Substitutions in a minibinder against an Acinetobacter DUF4136 protein

The target is a DUF4136 domain-containing protein from Acinetobacter.

Target sequence: MKNFKLMVVAVTSISLWGCATVPAKNYQFENSRTYSNKTYDQVWDGVIEFMTANNIPIKTIEKDSGVIYSEIDNFSKPSFSKFFPIADCGQPPLFWTGGIAFGSFNIFVSKATAQPKVTVTTTISQQIRYENQVSQISCNSMGKFEKGVLDSIQ

Starting binder: SEMEARILALAALFQKAYRLMGEADEIDEEFVEEYFELYARYYEMLESPDFDELEEIAEDMREYLERLRAWAERKARQ

The predicted pose of the binder on its target:
């Protein structure tokens, strides 16, 4: 029996990489930190102070489980300028333009160990446009927001 | 086409500036504001591409990128 199915898979793989898009660059950065000289409540309060000081809206807050979740509809707002550029989205296809970056982030404060640990995760996308067409592409965080959270807890 | 090649070159200038700002620990707000102003001009130009407008934006981007690189070098020495 001929390997017809293998040829179809190979053609499909080539098609996915045929786009004229510069892919997003991957970045290495600290997204988690343990605070050896602080209590859970001190770390939690530090995260809340960061959110308030930077006018970051909170969509979900669950202190008992250590979760803070936010949705950001436009990272280009002035209140986010200190975290610019927040993510690398690569380059859209020719004539498409990158527009508003948006997404969500989770901040988790763990007390599973004797020392509190903060983990920051983000999901970032960019709207791209061409004439009347709108699409979106996934982006890679550049670590500025995550660093901002982790560094703010003193 | 030549228009397409010039658009790609200009897009590369924007990407270079963007990534340079991403590598900096801190970035002066004025650089961020200038980037968005230049990008808005670029976005509008793409709706009706024009060689004169494209070259004007490219010149401003090259000057912006020179200032950004000089700033980044000074910060690296601190």
């Amino acid at each position: 029996m001929k390997n017809f199915k293998l040829m179809v898979v190979a053609v499909t793989s080539i098609s996915l990489w045929g786009c004229a898009t510069v892919p997003a660059k991957n970045y290495q950065f600290e997204n988690s930190r343990t605070y050896s000289n602080k209590t859970y409540d001190q770390v939690w309060d530090g995260v809340i102070e960061f959110m308030t000081a930077n006018n970051i809206p909170i969509k979900t807050i669950e202190k008992d489980s250590g979760v803070i979740y936010s949705e950001i509809d436009n990272f280009s707002k002035p209140s986010f300028s200190k975290f610019f550029p927040i993510a690398d989205c690569g380059q859209p296809p020719l004539f498409w333009t990158g527009g508003i970056a948006f997404g969500s982030f989770n901040i988790f404060v763990s007390k599973a160990t004797a020392q509190p640990k903060v983990t920051v995760t983000t999901t970032i996308s960019q709207q791209i446009r061409y004439e009347n067409q709108v699409s979106q592409i996934s982006c890679n965080s550049m670590g500025k927001f995550e660093k901002g959270v982790l560094d703010s807890i003193q | 086409s030549e228009m397409e090649a010039r658009i790609l070159a200009l897009a590369a200038l924007f990407q270079k500036a963007y990534r340079l700002m991403g590598e900096a620990d801190e970035i002066d707000e004025e650089f961020v504001e200038e980037y968005f102003e230049l990008y808005a001009r670029y976005y509008e130009m793409l709706e009706s591409p024009d060689f004169d407008e494209l070259e004007e934006i490219a010149e401003d981007m090259r000057e912006y990128l020179e200032r950004l690189r000089a700033w980044a070098e000074r910060k690296a020495r601190q």

Every structure and outcome here is a prediction, and nothing has been measured.

1. What happens when the binder takes L to A at position 8, F to L at 31, Y to W at 39 and L to P at 46? L8 rests on the target's L94, F31 has no steady contact, Y39 lies against target G98 and hydrogen-bonds to its backbone, and L46 touches target T97. Result: The mutant is predicted to bind worse than the starting design, which remains the running best. It has no reliable pose. Proline may disrupt helix 2, but no substitution is tested alone.

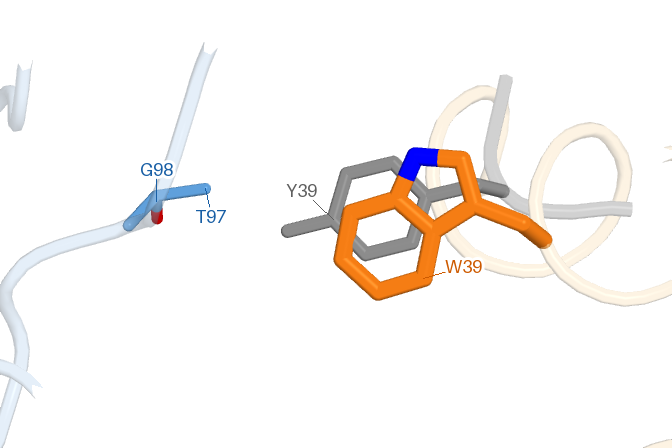
Y to W at position 39 near target T97 and G98, with the old side chain gray, the new one orange and target residues blue. The close-ups each come from a single predicted structure, whose polar contacts are dashed; the discussion ignores those that don't recur across predictions.

2. What does R to I at position 19 do? This helix 1 arginine forms a salt bridge with the target's D88. Result: The substitution is predicted to destabilize the complex and is dropped. The binder finds no clear placement, probably because isoleucine has no charge to pair with the aspartate.

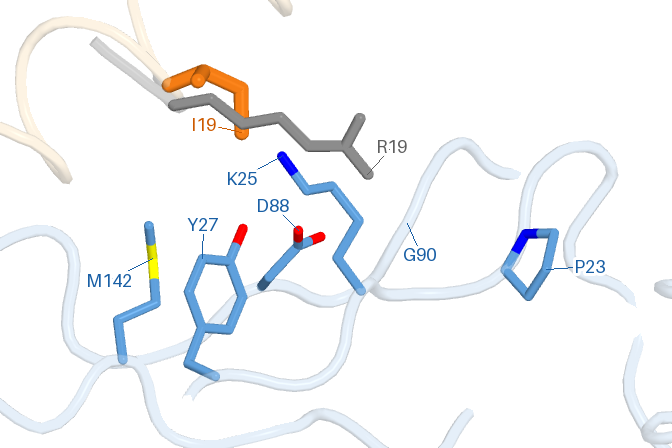
R to I at position 19, with target residues including P23, K25 and D88.

3. How does helix 1 respond to Q to E at position 15 with Y to A at 18? Q15 grazes the target's V22, G90 and Q91. Y18 lies against target F84, P85 and A87, and hydrogen-bonds to the A87 backbone. Result: By the model, this mutant is far less likely to bind, and it is discarded. No dependable pose emerges. Losing the ring is a plausible cause, though the added negative charge could contribute.

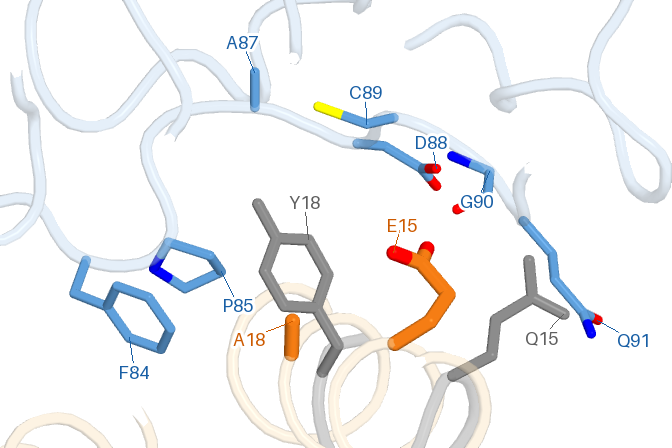
Y to A at position 18 and Q to E at 15, with target F84, P85, A87, G90 and Q91.

4. What about Y to F at position 18 with R to N at 19? Y18 packs and hydrogen-bonds at the target's A87, while R19 pairs with target D88. Result: Predicted binding is worse, so the running best stands. The pose is uncertain. Phenylalanine lacks the hydroxyl and asparagine the charge, and either loss could matter.

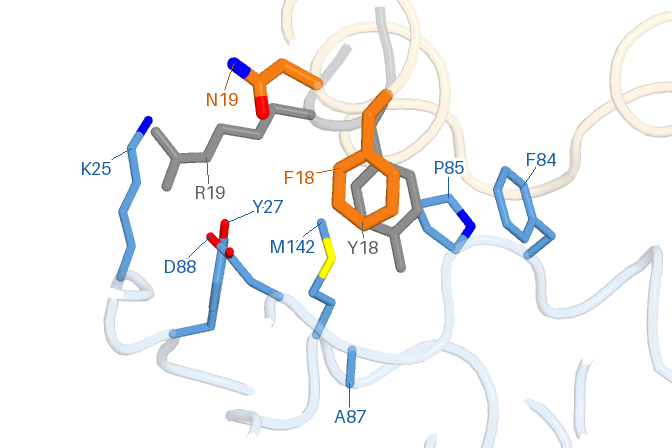
Y to F at position 18 and R to N at 19, with target F84, P85, A87 and D88.

5. What follows from Y to A at position 18, V to I at 32, F to A at 36 and Y to L at 43? The binder's Y18, V32 and F36 gather around the target's F84, and Y43 touches target T97. Result: The set is predicted to destabilize the complex greatly and is rejected. The model cannot place the binder with confidence. Removing two rings probably dismantles the pocket for F84, although individual effects cannot be separated.

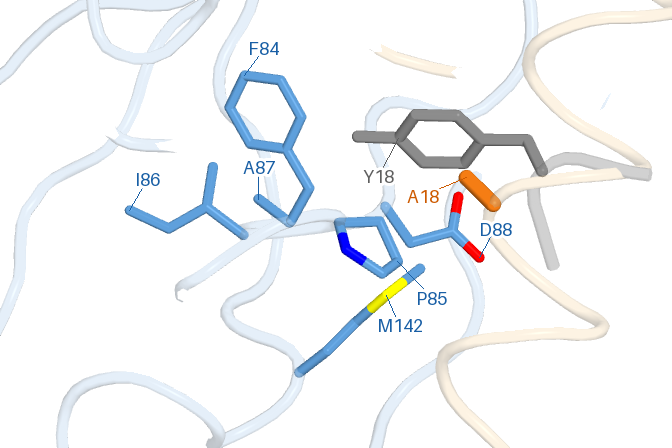
Y to A at position 18, with target F84, P85 and A87.

6. What is the effect of A to N at position 12 and Y to F at 43? A12 brushes the target's Q91, and Y43 rests on target T97. Result: Predicted binding is about the same, and neither is kept. N12 brushes target V22 and Q91, while F43 retains T97 and reaches target R129. Binder Y18 loses its packing on A87, and binder L46 on T97. The hydroxyl at 43 seems dispensable in this design.

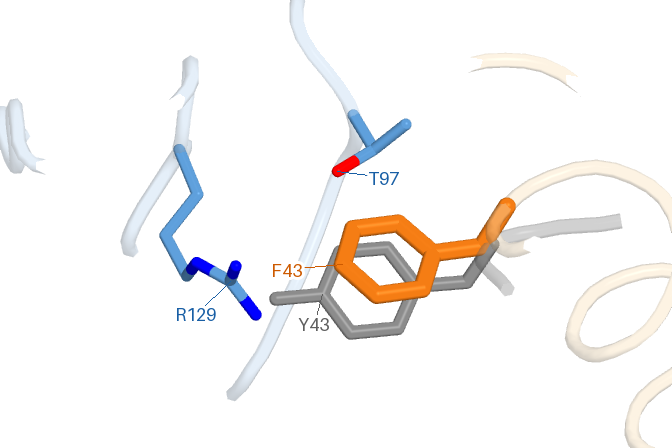
Y to F at position 43, with target T97 and R129.

7. How does E to Y at position 4 fare? Near the start of helix 1, E4 lies against the target's L94 and F95. Result: The mutant is less likely to bind, by the model, and is set aside. Y4 touches the same pair, but binder I7 loses F95 and binder Y39 loses its hydrogen bond to target G98. The bulky ring may nudge the binder out of position.

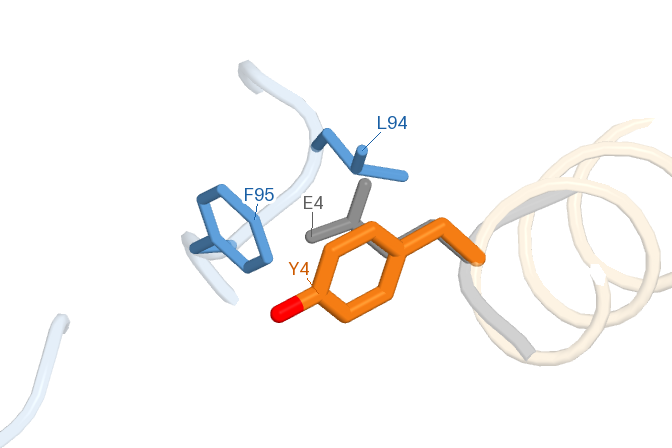
E to Y at position 4 near target L94 and F95, with the old binder laid onto the new pose.

8. What comes of I to V at position 7 and L to A at 8? In helix 1, I7 contacts the target's L94 and F95, and L8 contacts L94. Result: The pair is predicted to stabilize the complex and enters the running best. V7 keeps both contacts, while A8 only skims L94. Binder Q15 now packs against target Q91, though binder L46 leaves target T97. Smaller side chains may let the helix settle closer.

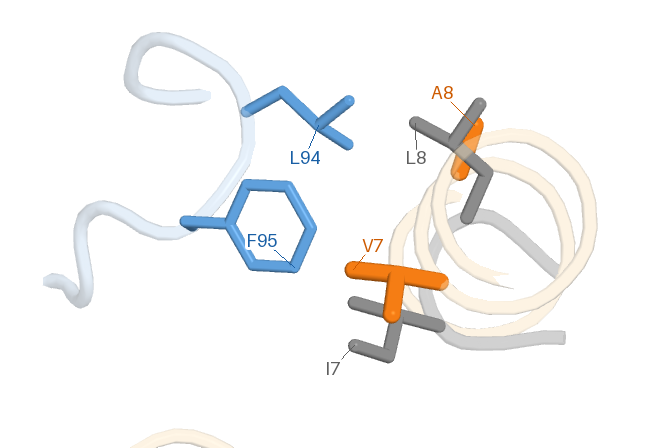
I to V at position 7 and L to A at 8, with target L94 and F95.

9. What happens with Y to A at position 18 and G to K at 22? Y18 now touches the target's M142 as well as F84, P85 and A87. G22, ending helix 1, grazes target P85, M142 and K144. Result: This mutant is predicted to bind far worse and is dropped. It lacks a trustworthy pose, like the earlier mutants with A18. Lysine might also crowd the site or repel K144.

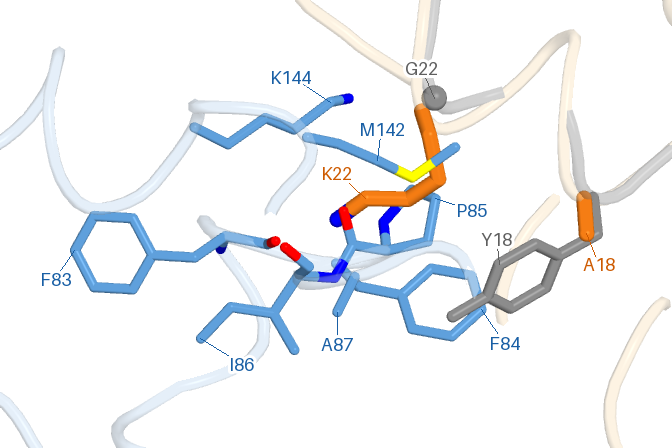
Y to A at position 18 and G to K at 22 near target F84, P85, M142 and K144, with the mutant laid onto the earlier pose.

10. What does A to P at position 24 do? In the loop after helix 1, the A24 backbone hydrogen-bonds to the target's K144. Result: The model makes binding more likely, and the mutant becomes the running best. P24 keeps the bond, and the binder's G22 backbone gains one to K144. Binder M21 loses its own K144 bond and its contact with target P85, and binder E23 loses a salt bridge to target K25. Proline may stiffen the loop in a suitable shape.

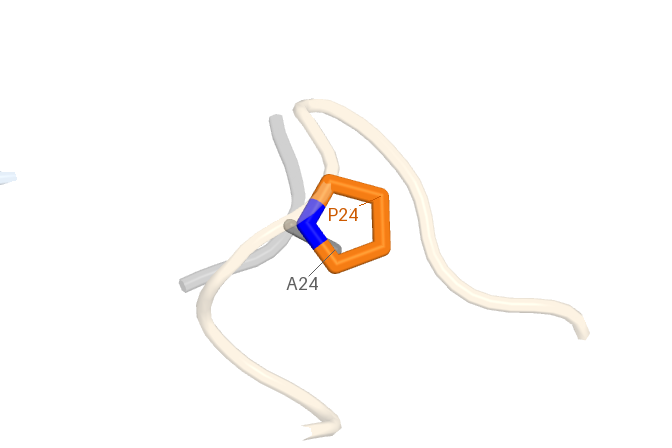
A to P at position 24, with no target residue close enough to draw.

11. What about A to E at position 12 with Y to F at 64? Neither A12 in helix 1 nor Y64 in helix 3 steadily touches the target. Result: Predicted binding is better, and both are carried forward. E12 just reaches the target's V22, and F64 makes no steady contact. These contacts do not explain the gain.

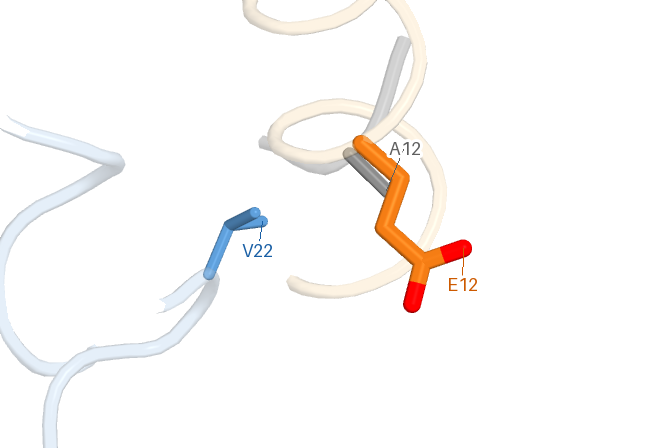
A to E at position 12, with target V22.

12. What is the effect of R to K at position 69? R69, in helix 3, has no lasting target contact. Result: Predicted stability is essentially unchanged, and R69 stays. Lysine preserves the charge and likewise stays off the interface.

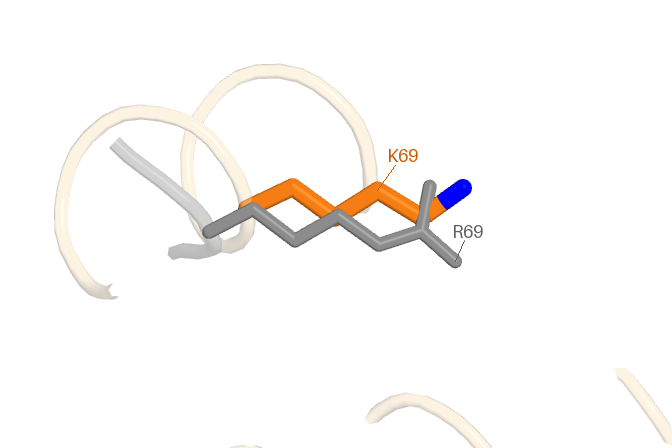
R to K at position 69, with no target residue close enough to draw.

13. And L to I at position 65? L65, also in helix 3, does not steadily touch the target. Result: By the model, the mutant is about as likely to bind, and it is not adopted. I65 adds no contact and probably serves the fold similarly.

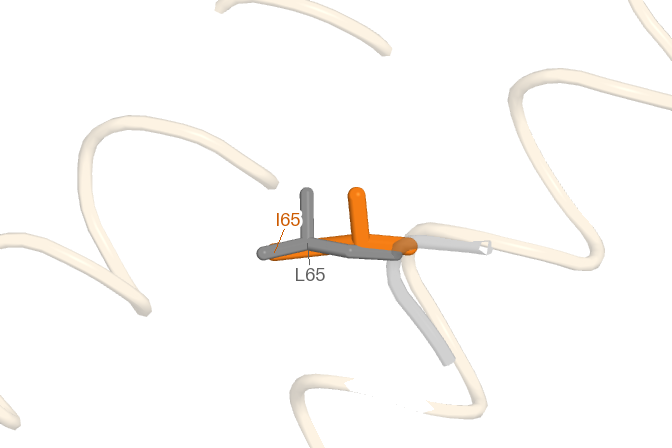
L to I at position 65, with no target residue close enough to draw.

14. What follows from I to P at position 27 and Y to K at 42? Loop residue I27 brushes the target's F84, while Y42 in helix 2 has no steady contact. Result: A large destabilization is predicted, so the running best holds. P27 skims target S81, K82 and F84, and K42 hydrogen-bonds to target Q91, but binder Y18 no longer packs on target A87. Removing the ring at 42 may weaken the binder's own packing.

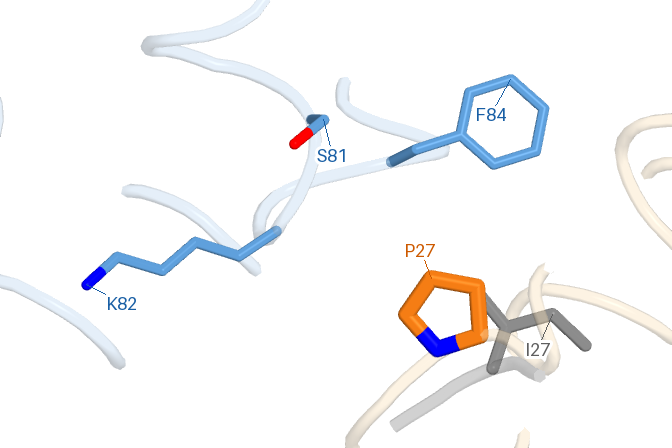
I to P at position 27, with target S81, K82 and F84.

15. How does I to P at position 27 fare with E to K at 47? I27 lightly touches the target's F84, and E47 in helix 2 has no steady contact. Result: The mutant is predicted to bind much worse and is discarded. It has no convincing pose, and the old contacts give little clue why.

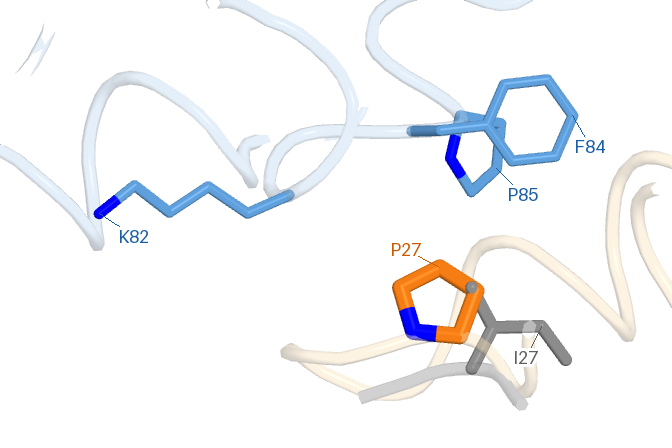
I to P at position 27 near target K82, F84 and P85, with the mutant laid onto the earlier pose.

16. What happens with E to K at position 12, I to P at 27, Y to E at 39 and E to K at 47? E12 grazes the target's V22, and I27 its F84. Y39 by now has no steady contact, nor has E47. Result: The set is predicted to stabilize the complex and becomes the running best. P27 packs against target K82, K12 still grazes V22, and E39 and K47 stay off the interface. Since P27 and K47 fared badly as a pair, the difference lies with K12, E39 or both, for reasons the contacts leave unclear.

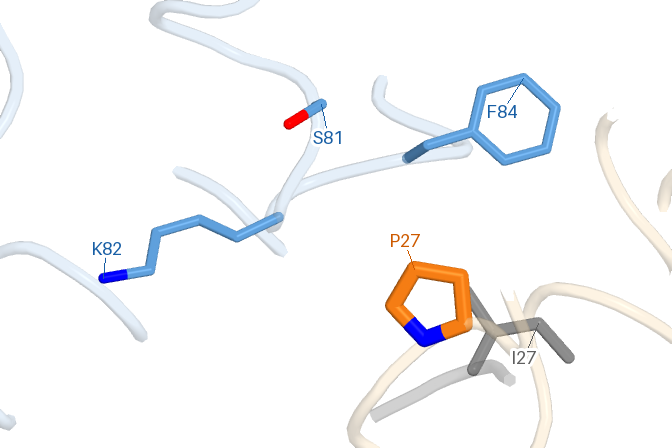
I to P at position 27, with target S81, K82 and F84.

17. What comes of E to D at position 4, A to R at 11, F to L at 14 and F to Y at 51? E4 rests on the target's L94 and F95, and A11 on its T21 and Q91. F14 brushes Q91, and F51 in helix 3 has no steady contact. Result: Binding is far less likely, by the model, and the mutant is rejected. R11 hydrogen-bonds to the backbone of target A20 and P92 and packs on Q91 and L94. The other three keep their contact patterns, but binder M3 loses target F95. Arginine may be too large here, though it is not tested alone.

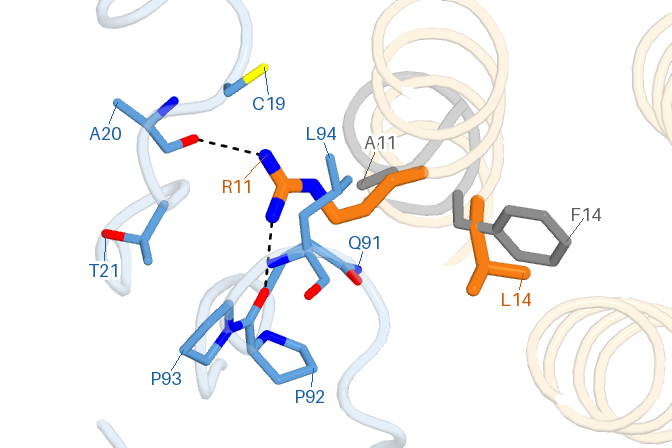
A to R at position 11 and F to L at 14, with target A20, T21, Q91, P92 and L94.

The overall best is mutant 16, predicted to bind far better than the start. It carries V7, A8, K12, P24, P27, E39, K47 and F64.

Final binder: SEMEARVAALAKLFQKAYRLMGEPDEPDEEFVEEYFELEARYYEMLKSPDFDELEEIAEDMREFLERLRAWAERKARQ

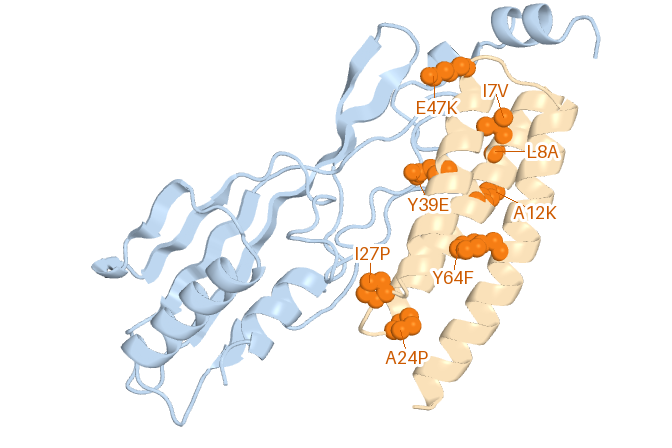
The final complex, with the target pale blue, the binder pale orange and side chains that differ from the start as orange spheres.

The predictions favor a binder that surrounds the target's F84 with aromatic and hydrophobic side chains, here Y18, M21, V32 and F36. Tyrosine at 18 also hydrogen-bonds to the target's A87 backbone, while binder R19 and Q15 supply charged and polar partners for target D88. Around the target's L94 and F95, they favor compact residues at binder positions 7 and 8, supported by M3, E4, L46 and P49, with a small A11 against target T21 and Q91. The binder's Y43 covers target T97 and G98. Proline at 24 suits the loop whose backbone holds target K144, whereas proline at 27 is favored only in one combination.

The predictions argue against replacing binder Y18 or R19 and against a bulky ring at 4. Less certainly, they disfavor arginine at 11, lysine at 42 and proline within helix 2. New hydrogen bonds alone do not ensure better predicted binding.